# Antibody recognition of MG376 from Mycoplasma genitalium

Target, the uncharacterized protein MG376: MLNCVFLEGEIESTKWSHKKTGFLVTIKQKRLFGERSFTDFFVFYANGQLAFELEAYTQKFKTISIEGILRTYLEKRSGIWKTTIEVVKIMKPNSKVMIDYQES

Starting antibody Fv: VH: EVQLVQSGAEVKKPGASVKVSCKASGYTFTDGSTHWVRQAPGQGLEWIGGIIPLVDAAKYRQKFQGRVTMTADTSTSTVYMELSSLRSEDTAVYYCARLIYVYDPSGTLRSRLVWGQGTLVTVSS VL: DVQVTQSPSSLSASVGDRVTITCRSSQSITNDNGKASLSWYLHKPGKAPQLLIYEGSNRASGVPDRFSGSGSGTDFTLTISSLQPEDFATYYCMQYFGYPWTFGQGTKVEIK

Folding the sequences together gives this model.
């Protein structure tokens, strides 16, 4: 089944979950629309040993590329299905790909 | 198929250093991490530390801090562990183990270790 | 540090017996998605540790189905449903939830 996300951007913030079982990373991407600039923020996470690898990466580098998968969970309080991004592979960005995003 | 091949047995005198290699094949070298575990005669298994080749970052068990160095050479897909100031209690079989991530058929990301064959390091006067 | 404690430290058994080994961690080692960072190994002198069970309950490739792992949170069990001659060995659990990685002290399974 096809379920794959590729994200790349500038690391904005990081944190461990409350139980320190997952490591969360927020990245930002800038895009242009005419003369306006928009910033998107994406959050992804890793669990287990990959969480420690993700933390180690974010402590050393300012930009990151990841392969991830979309996951869902039911938020018990709201009864609403939420979508999250689970990291499956950490990569260094290709320098040619790290050009700022632009939209016409 | 992931395979790890370690360097051969070593005999060292107290105070010397040893450098054990672990060459990986059948897996992208910069994915995951490589760890070192030892077993002294009559003892259990002991984690020494691990290295993440992608970021060239290592963590060591505190008792080895200052005596152990782990490095990665991406051009040869090889991780090295160097243990210095050897003592007789460092006599052990040293294993490298690679933590890999694979999808199972249900789409769940799983993690497991693949082990090298072991390297006997003997420290005697 | 997360400690793991294995029980028993040794046992004597006959071929065909059911064997149960337990491993307890000092804190929960189950991550946010329900996967336990615990593995079970079989170890014989002169050989590399052989992975039996990973993530608490997943049998590794090529491992006979007489081996099973169960448990979650802090309590984990390795079961050998019908002991075979090749199963006389020392068994270790290991947590890889956090650094340092820690092993149980081992359970030696000896022939009666």
């Amino acid at each position: 089944m096809l379920n794959c996300v590729f994200l790349e951007g500038e690391i904005e913030s990081t944190k461990w979950s409350h139980k320190k079982t997952g490591f969360l990373v927020t990245i930002k991407q800038k895009r242009l629309f005419g003369e306006r600039s928009f910033t998107d923020f994406f959050v992804f996470y890793a669990n287990g040993q990959l969480a420690f690898e993700l933390e180690a990466y974010t402590q050393k580098f300012k930009t990151i590329s990841i392969e991830g998968i979309l996951r869902t969970y039911l938020e018990k309080r709201s009864g609403i299905w939420k979508t999250t991004i689970e990291v499956v592979k950490i990569m260094k960005p290709n320098s040619k790909v790290m050009i700022d995003y632009q939209e016409s | 198929e992931v395979q790890l091949v370690q360097s051969g047995a070593e005999v060292k005198k107290p105070g010397a250093s040893v450098k054990v290699s672990c060459k990986a094949s059948g897996y992208t070298f910069t994915d995951g991490s490589t760890h070192w575990v030892r077993q002294a005669p009559g003892q259990g298994l002991e984690w020494i530390g691990g290295i993440i080749p992608l970021v060239d970052a290592a963590k060591y068990r505190q008792k080895f801090q200052g005596r152990v160095t782990m490095t990665a050479d991406t051009s040869t897909s090889t991780v090295y562990m160097e243990l210095s100031s050897l003592r007789s209690e460092d006599t052990a079989v040293y294993y490298c183990a690679r933590l890999i991530y694979v999808y199972d058929p249900s789409g769940t990301l799983r993690s497991r270790l693949v082990w090298g064959q072991g390297t006997l390091v003997t420290v005697s006067s | 540090d997360v400690q793991v404690t294995q029980s028993p430290s040794s046992l004597s058994a006959s071929v065909g017996d059911r064997v149960t080994i337990t491993c307890r961690s000092s804190q929960s080692i189950t991550n946010d998605n329900g996967k336990a960072s615990l593995s079970w190994y079989l170890h014989k002198p002169g050989k590399a540790p052989q992975l039996l069970i990973y993530e608490g309950s997943n049998r590794a490739s090529g491992v006979p189905d007489r081996f099973s792992g169960s448990g979650s949170g802090t309590d984990f069990t390795l079961t050998i449903s019908s002991l075979q001659p090749e199963d006389f060995a020392t068994y270790y659990c290991m947590q890889y939830f956090g650094y340092p990685w820690t092993f149980g002290q081992g359970t030696k399974v000896e022939i009666k």

All structures and outcomes here came from computational prediction, and none was measured.

## The loops around V88 and Q49

The first step, H:S33R + H:L109N, came out far behind the start in the prediction. (H: and L: mark the antibody's heavy and light chains, each numbered sequentially; target residues have no prefix.) H:S33 had grazed E53 and H:L109 had rested against V88, but the variant could not be placed reliably on the target. Crowding by arginine or a polar amide beside valine may have been responsible.

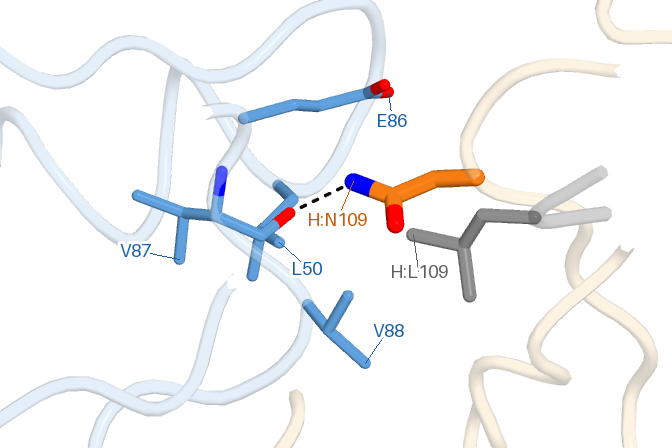
H:L109N near L50, E86, V87 and V88, with the old side chain gray, the new one orange and target residues blue. Only one of the repeated predictions is pictured each time, with dashes for its possible hydrogen bonds; a bond that most other predictions lack is treated as absent in the text.

L:Y99L also fell behind, leaving the start as the parent sequence, the best design so far. The tyrosine had hydrogen-bonded to Q49 and lain against both Q49 and F52, whereas leucine only brushed Q49. Its shorter reach and missing hydroxyl probably explained the loss.

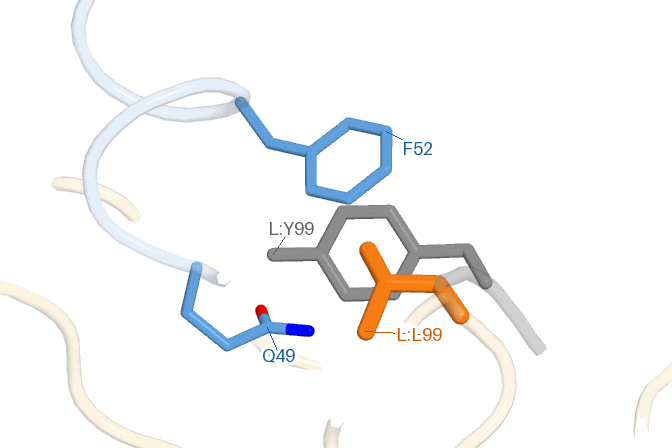
L:Y99L beside Q49 and F52.

H:Y103L + H:G107L + L:W101F came out far ahead in the prediction and became the parent sequence. H:L103 retained I69 but not V88, H:L107 preserved the backbone hydrogen bond to R71, and L:F101 met Q49 as tryptophan had. Meanwhile, L:F97 gained a backbone hydrogen bond to Q49, and L:Y99 left F52. Trimming two large aromatic side chains may have let the loops settle better, but no single substitution could be credited.

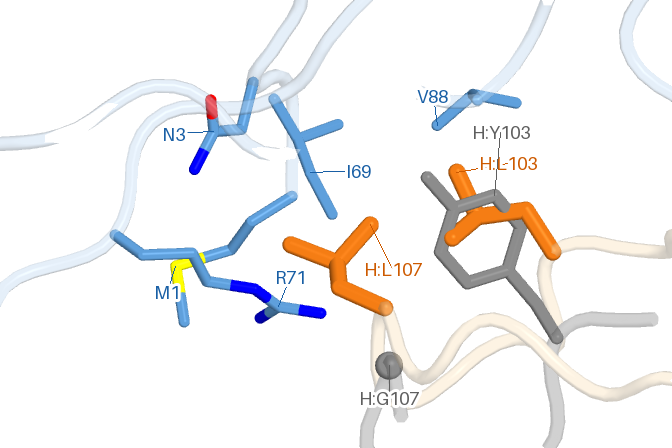
H:Y103L + H:G107L with M1, N3, I69, R71 and V88.

L:N31T edged slightly ahead and was carried forward. Asparagine had leaned on N47, while threonine met T21, and H:L103 now reached V88. A compact side chain with a methyl group may have fitted this edge better.

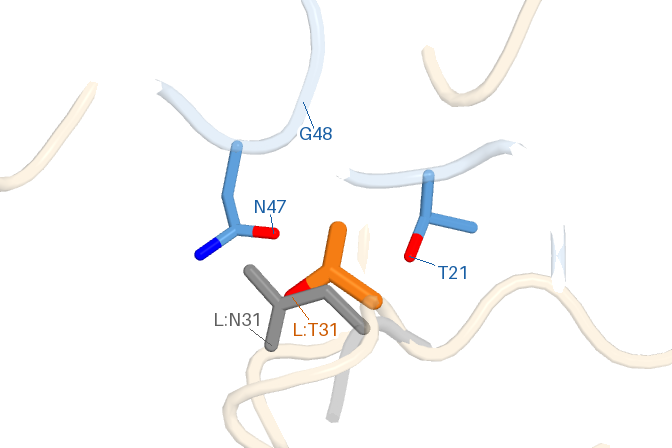
L:N31T among T21, N47 and G48.

## The helix face and the polar edge at N47

The prediction for H:D31Y + H:I52Y + L:Y99I was about level with the parent sequence, which was retained. H:Y31 traded a salt bridge with K89 for a hydrogen bond to the V88 backbone, while touching both residues. H:Y52 spread across F52, E53 and A56, where isoleucine had met only E53. However, L:I99 abandoned Q49 for F52, and H:Y101 lost its hydrogen bond to E53. Broader packing may have offset the lost polar interactions.

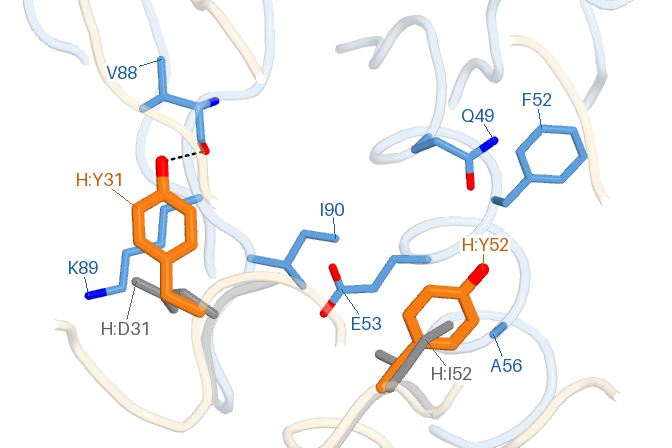
H:D31Y + H:I52Y with F52, E53, A56, V88 and K89.

H:L109R + L:N33D made no appreciable difference and was set aside. Arginine exchanged the nonpolar contact at V88 for one at L50, adding hydrogen bonds to N47 and a salt bridge with E86. L:D33 turned a contact with N47 into a hydrogen bond but brought negative charge near E86. Polar groups must shed water to pair, which may have limited the benefit.

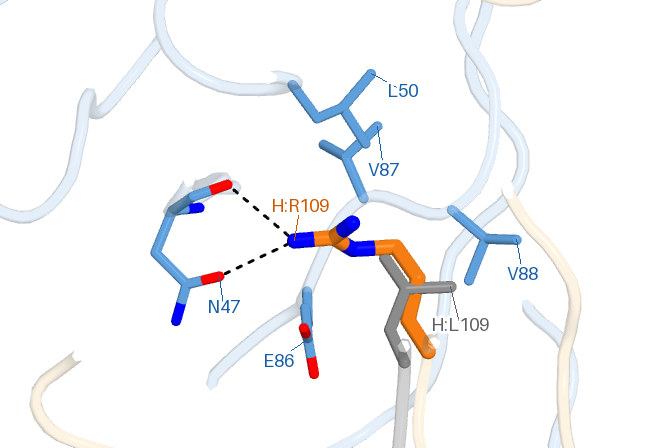
H:L109R near N47, L50, E86 and V88.

With H:D56G + L:G98Y, the design moved slightly ahead in the prediction, and both substitutions were kept. H:D56 had only skimmed K60, and glycine made no lasting contact. L:Y98 laid a side chain against F52, which glycine had scarcely reached. H:V55 also gained packing against K60, although L:Y96 lost its backbone hydrogen bond to Q49. Either aromatic packing or a more flexible heavy-chain loop could have helped.

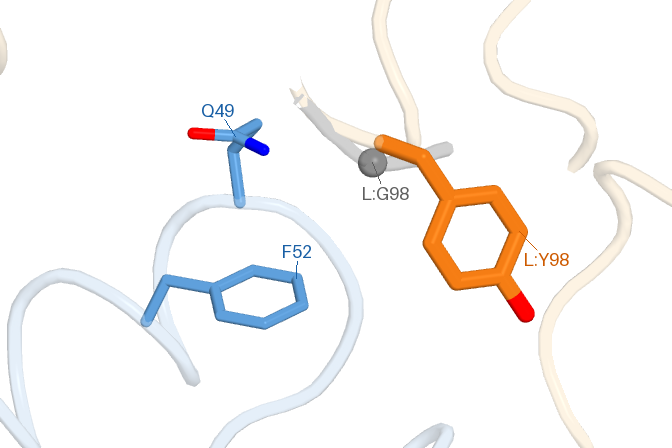
L:G98Y beside Q49 and F52.

L:T30D + L:F97L ran about even with the new parent sequence and was not adopted. L:D30, like the threonine, stayed at the fringe near T21. L:L97 lost T21 but held G48 and the backbone hydrogen bond to Q49, an interaction that needs no aromatic ring. New contacts from L:D32 may have balanced the loss of a salt bridge between L:K35 and E86.

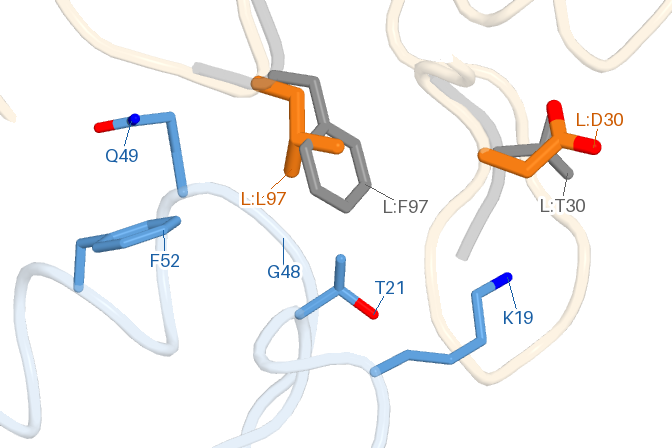
L:T30D + L:F97L with K19, T21, G48, Q49 and F52.

Tried alone, L:N33D left the prediction essentially unchanged and was dropped. Asparagine had grazed N47 and E86; aspartate again hydrogen-bonded to the former while sitting near the negative charge of the latter. Attraction and repulsion plausibly cancelled.

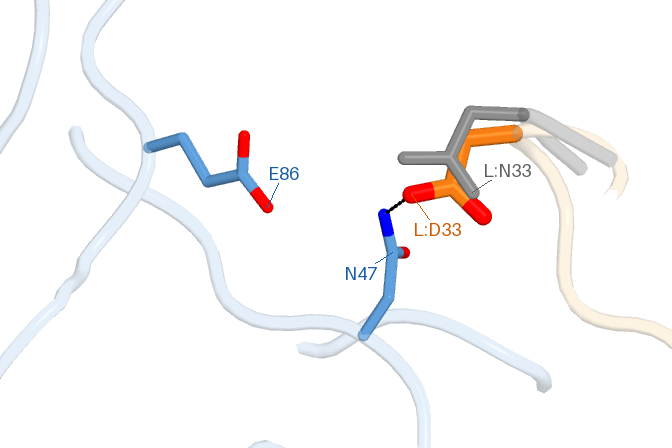
L:N33D near N47 and E86.

H:A57T + L:Y98F came out neither ahead nor behind, so the parent sequence stood. Threonine just reached A56, where alanine had made no steady contact. L:F98 lost the packing against F52 and only brushed Q49, suggesting that this aromatic contact was dispensable or compensated elsewhere.

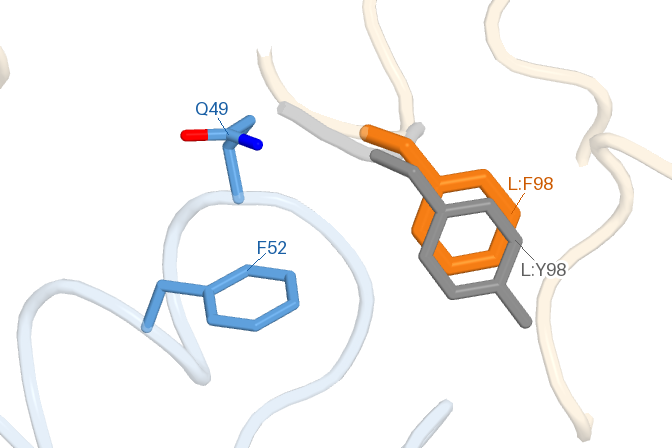
L:Y98F beside Q49 and F52.

## The Y57 patch, the helix start and the periphery

H:V55F + L:D32L came out behind in the prediction and was discarded. Phenylalanine kept valine's contacts with A56, Y57 and F61 but lost K60, including the backbone hydrogen bond. L:L32 touched T21 but could not hydrogen-bond to it as aspartate had, and the salt bridge from L:K35 to E86 disappeared. Added nonpolar surface apparently failed to repay these polar losses.

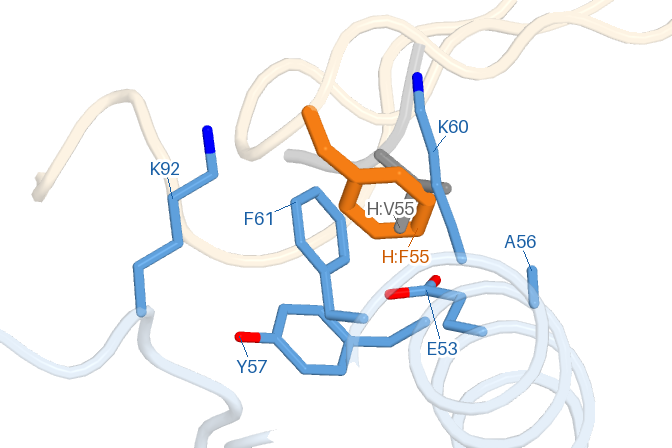
H:V55F among A56, Y57, K60 and F61.

H:L113F roughly tied with the parent sequence and was not kept. Neither side chain made sustained contact with the target, consistent with a position outside the interface.

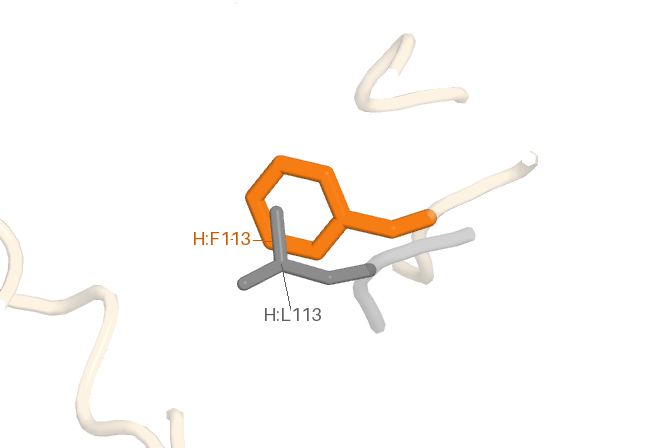
H:L113F, with no target residue near enough to draw.

The prediction put H:G32Y + H:Y101V + L:F97S far behind, and the parent sequence remained. H:Y101 had lain against L50 and E53, hydrogen-bonding to the L50 backbone and to E53. H:G32 had grazed E53, and L:F97 had contacted T21, G48 and Q49. The variant had no dependable placement, so its contacts could not be read. Removing two rings or crowding the glycine site might have disrupted the fit.

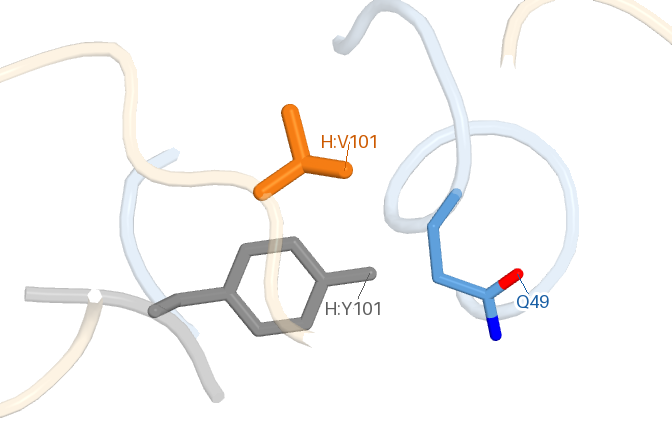
H:Y101V near Q49, with the old binder laid onto the new pose.

H:D31E + H:L54W + H:L107Q trailed the parent sequence and was rejected. Despite keeping its charge, H:E31 lost the K89 salt bridge. Tryptophan held K92 but exchanged leucine's contacts with Y57 and I90 for M91. H:Q107 retained the backbone hydrogen bond to R71 and added a bond to the M1 backbone. The longer acid or the bulkier ring may have fitted poorly, though their effects were not separated.

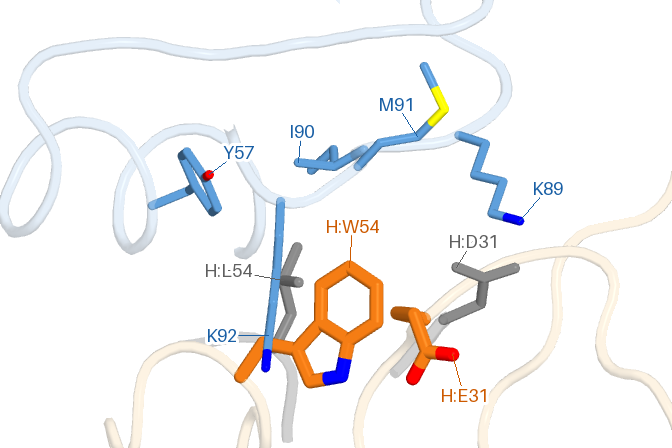
H:D31E + H:L54W with Y57, K89, I90, M91 and K92.

H:Y101L + L:F101T landed far behind in the prediction and went no further. H:L101 still touched L50 but lost the E53 contact and tyrosine's hydrogen bonds. L:T101 replaced ring packing against Q49 with a hydrogen bond. New hydrogen bonds from H:G32 and H:S33 did not compensate, suggesting that at least one of the two rings mattered greatly.

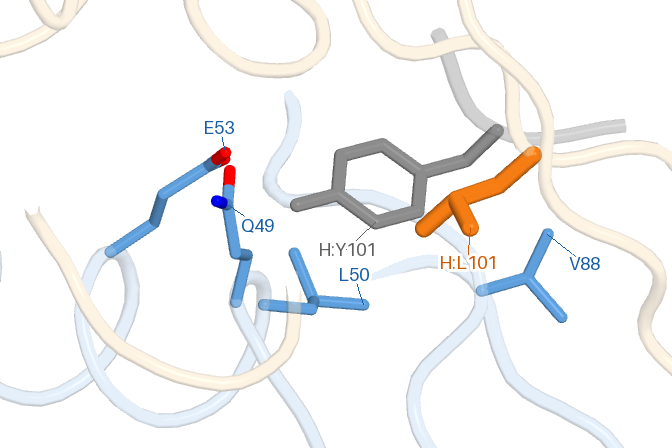
H:Y101L among Q49, L50, E53 and V88.

L:A60L came out about level, leaving the parent sequence in place. Neither alanine nor leucine engaged the target, and contact shifts elsewhere had no evident net effect.

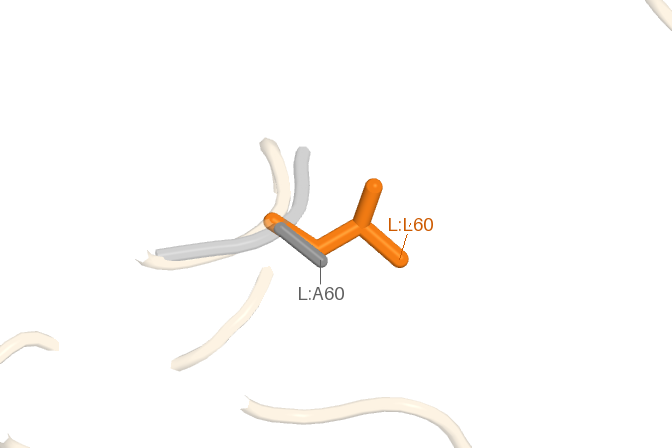
L:A60L, with no target residue within drawing range.

## The interface as a whole

The best design carried H:D56G + H:Y103L + H:G107L + L:N31T + L:G98Y + L:W101F and came out far ahead of the start, with a confidently predicted interface.

Its sequence: VH: EVQLVQSGAEVKKPGASVKVSCKASGYTFTDGSTHWVRQAPGQGLEWIGGIIPLVGAAKYRQKFQGRVTMTADTSTSTVYMELSSLRSEDTAVYYCARLIYVLDPSLTLRSRLVWGQGTLVTVSS VL: DVQVTQSPSSLSASVGDRVTITCRSSQSITTDNGKASLSWYLHKPGKAPQLLIYEGSNRASGVPDRFSGSGSGTDFTLTISSLQPEDFATYYCMQYFYYPFTFGQGTKVEIK

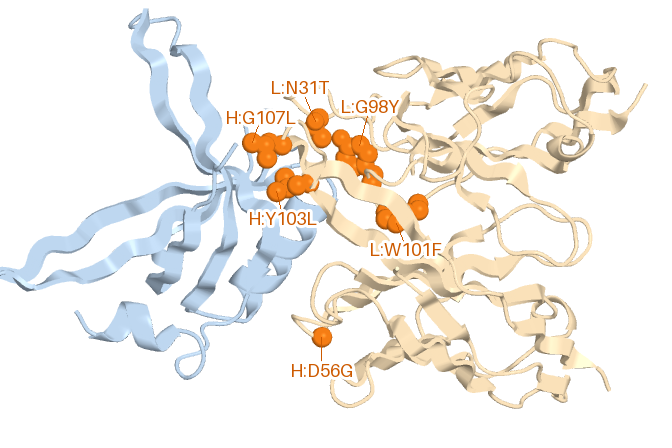
The final complex, with the target pale blue, the binder pale orange and side chains that differ from the start as orange spheres.

The predictions favored aromatic side chains around the start of the target's helix: H:Y101 hydrogen-bonding to E53 and the L50 backbone, L:Y99 hydrogen-bonding to Q49, and L:F101 resting against Q49. Around them, they favored moderately sized aliphatic residues, with H:L54 and H:V55 on the Y57 patch and H:L103 and H:L109 on the strand surface around V88. Polar anchors completed the modelled site: salt bridges from H:D31 to K89 and L:K35 to E86, a hydrogen bond from L:D32 to T21, and backbone bonds to Q49, K60 and R71.

Extra hydrogen bonds at N47 and larger residues outside the interface brought no predicted gain. The predictions disfavored leucine at L:99 and, on evidence from combined substitutions only, replacing H:Y101 with an aliphatic residue or adding bulk at H:G32, H:S33, H:L54 and H:V55.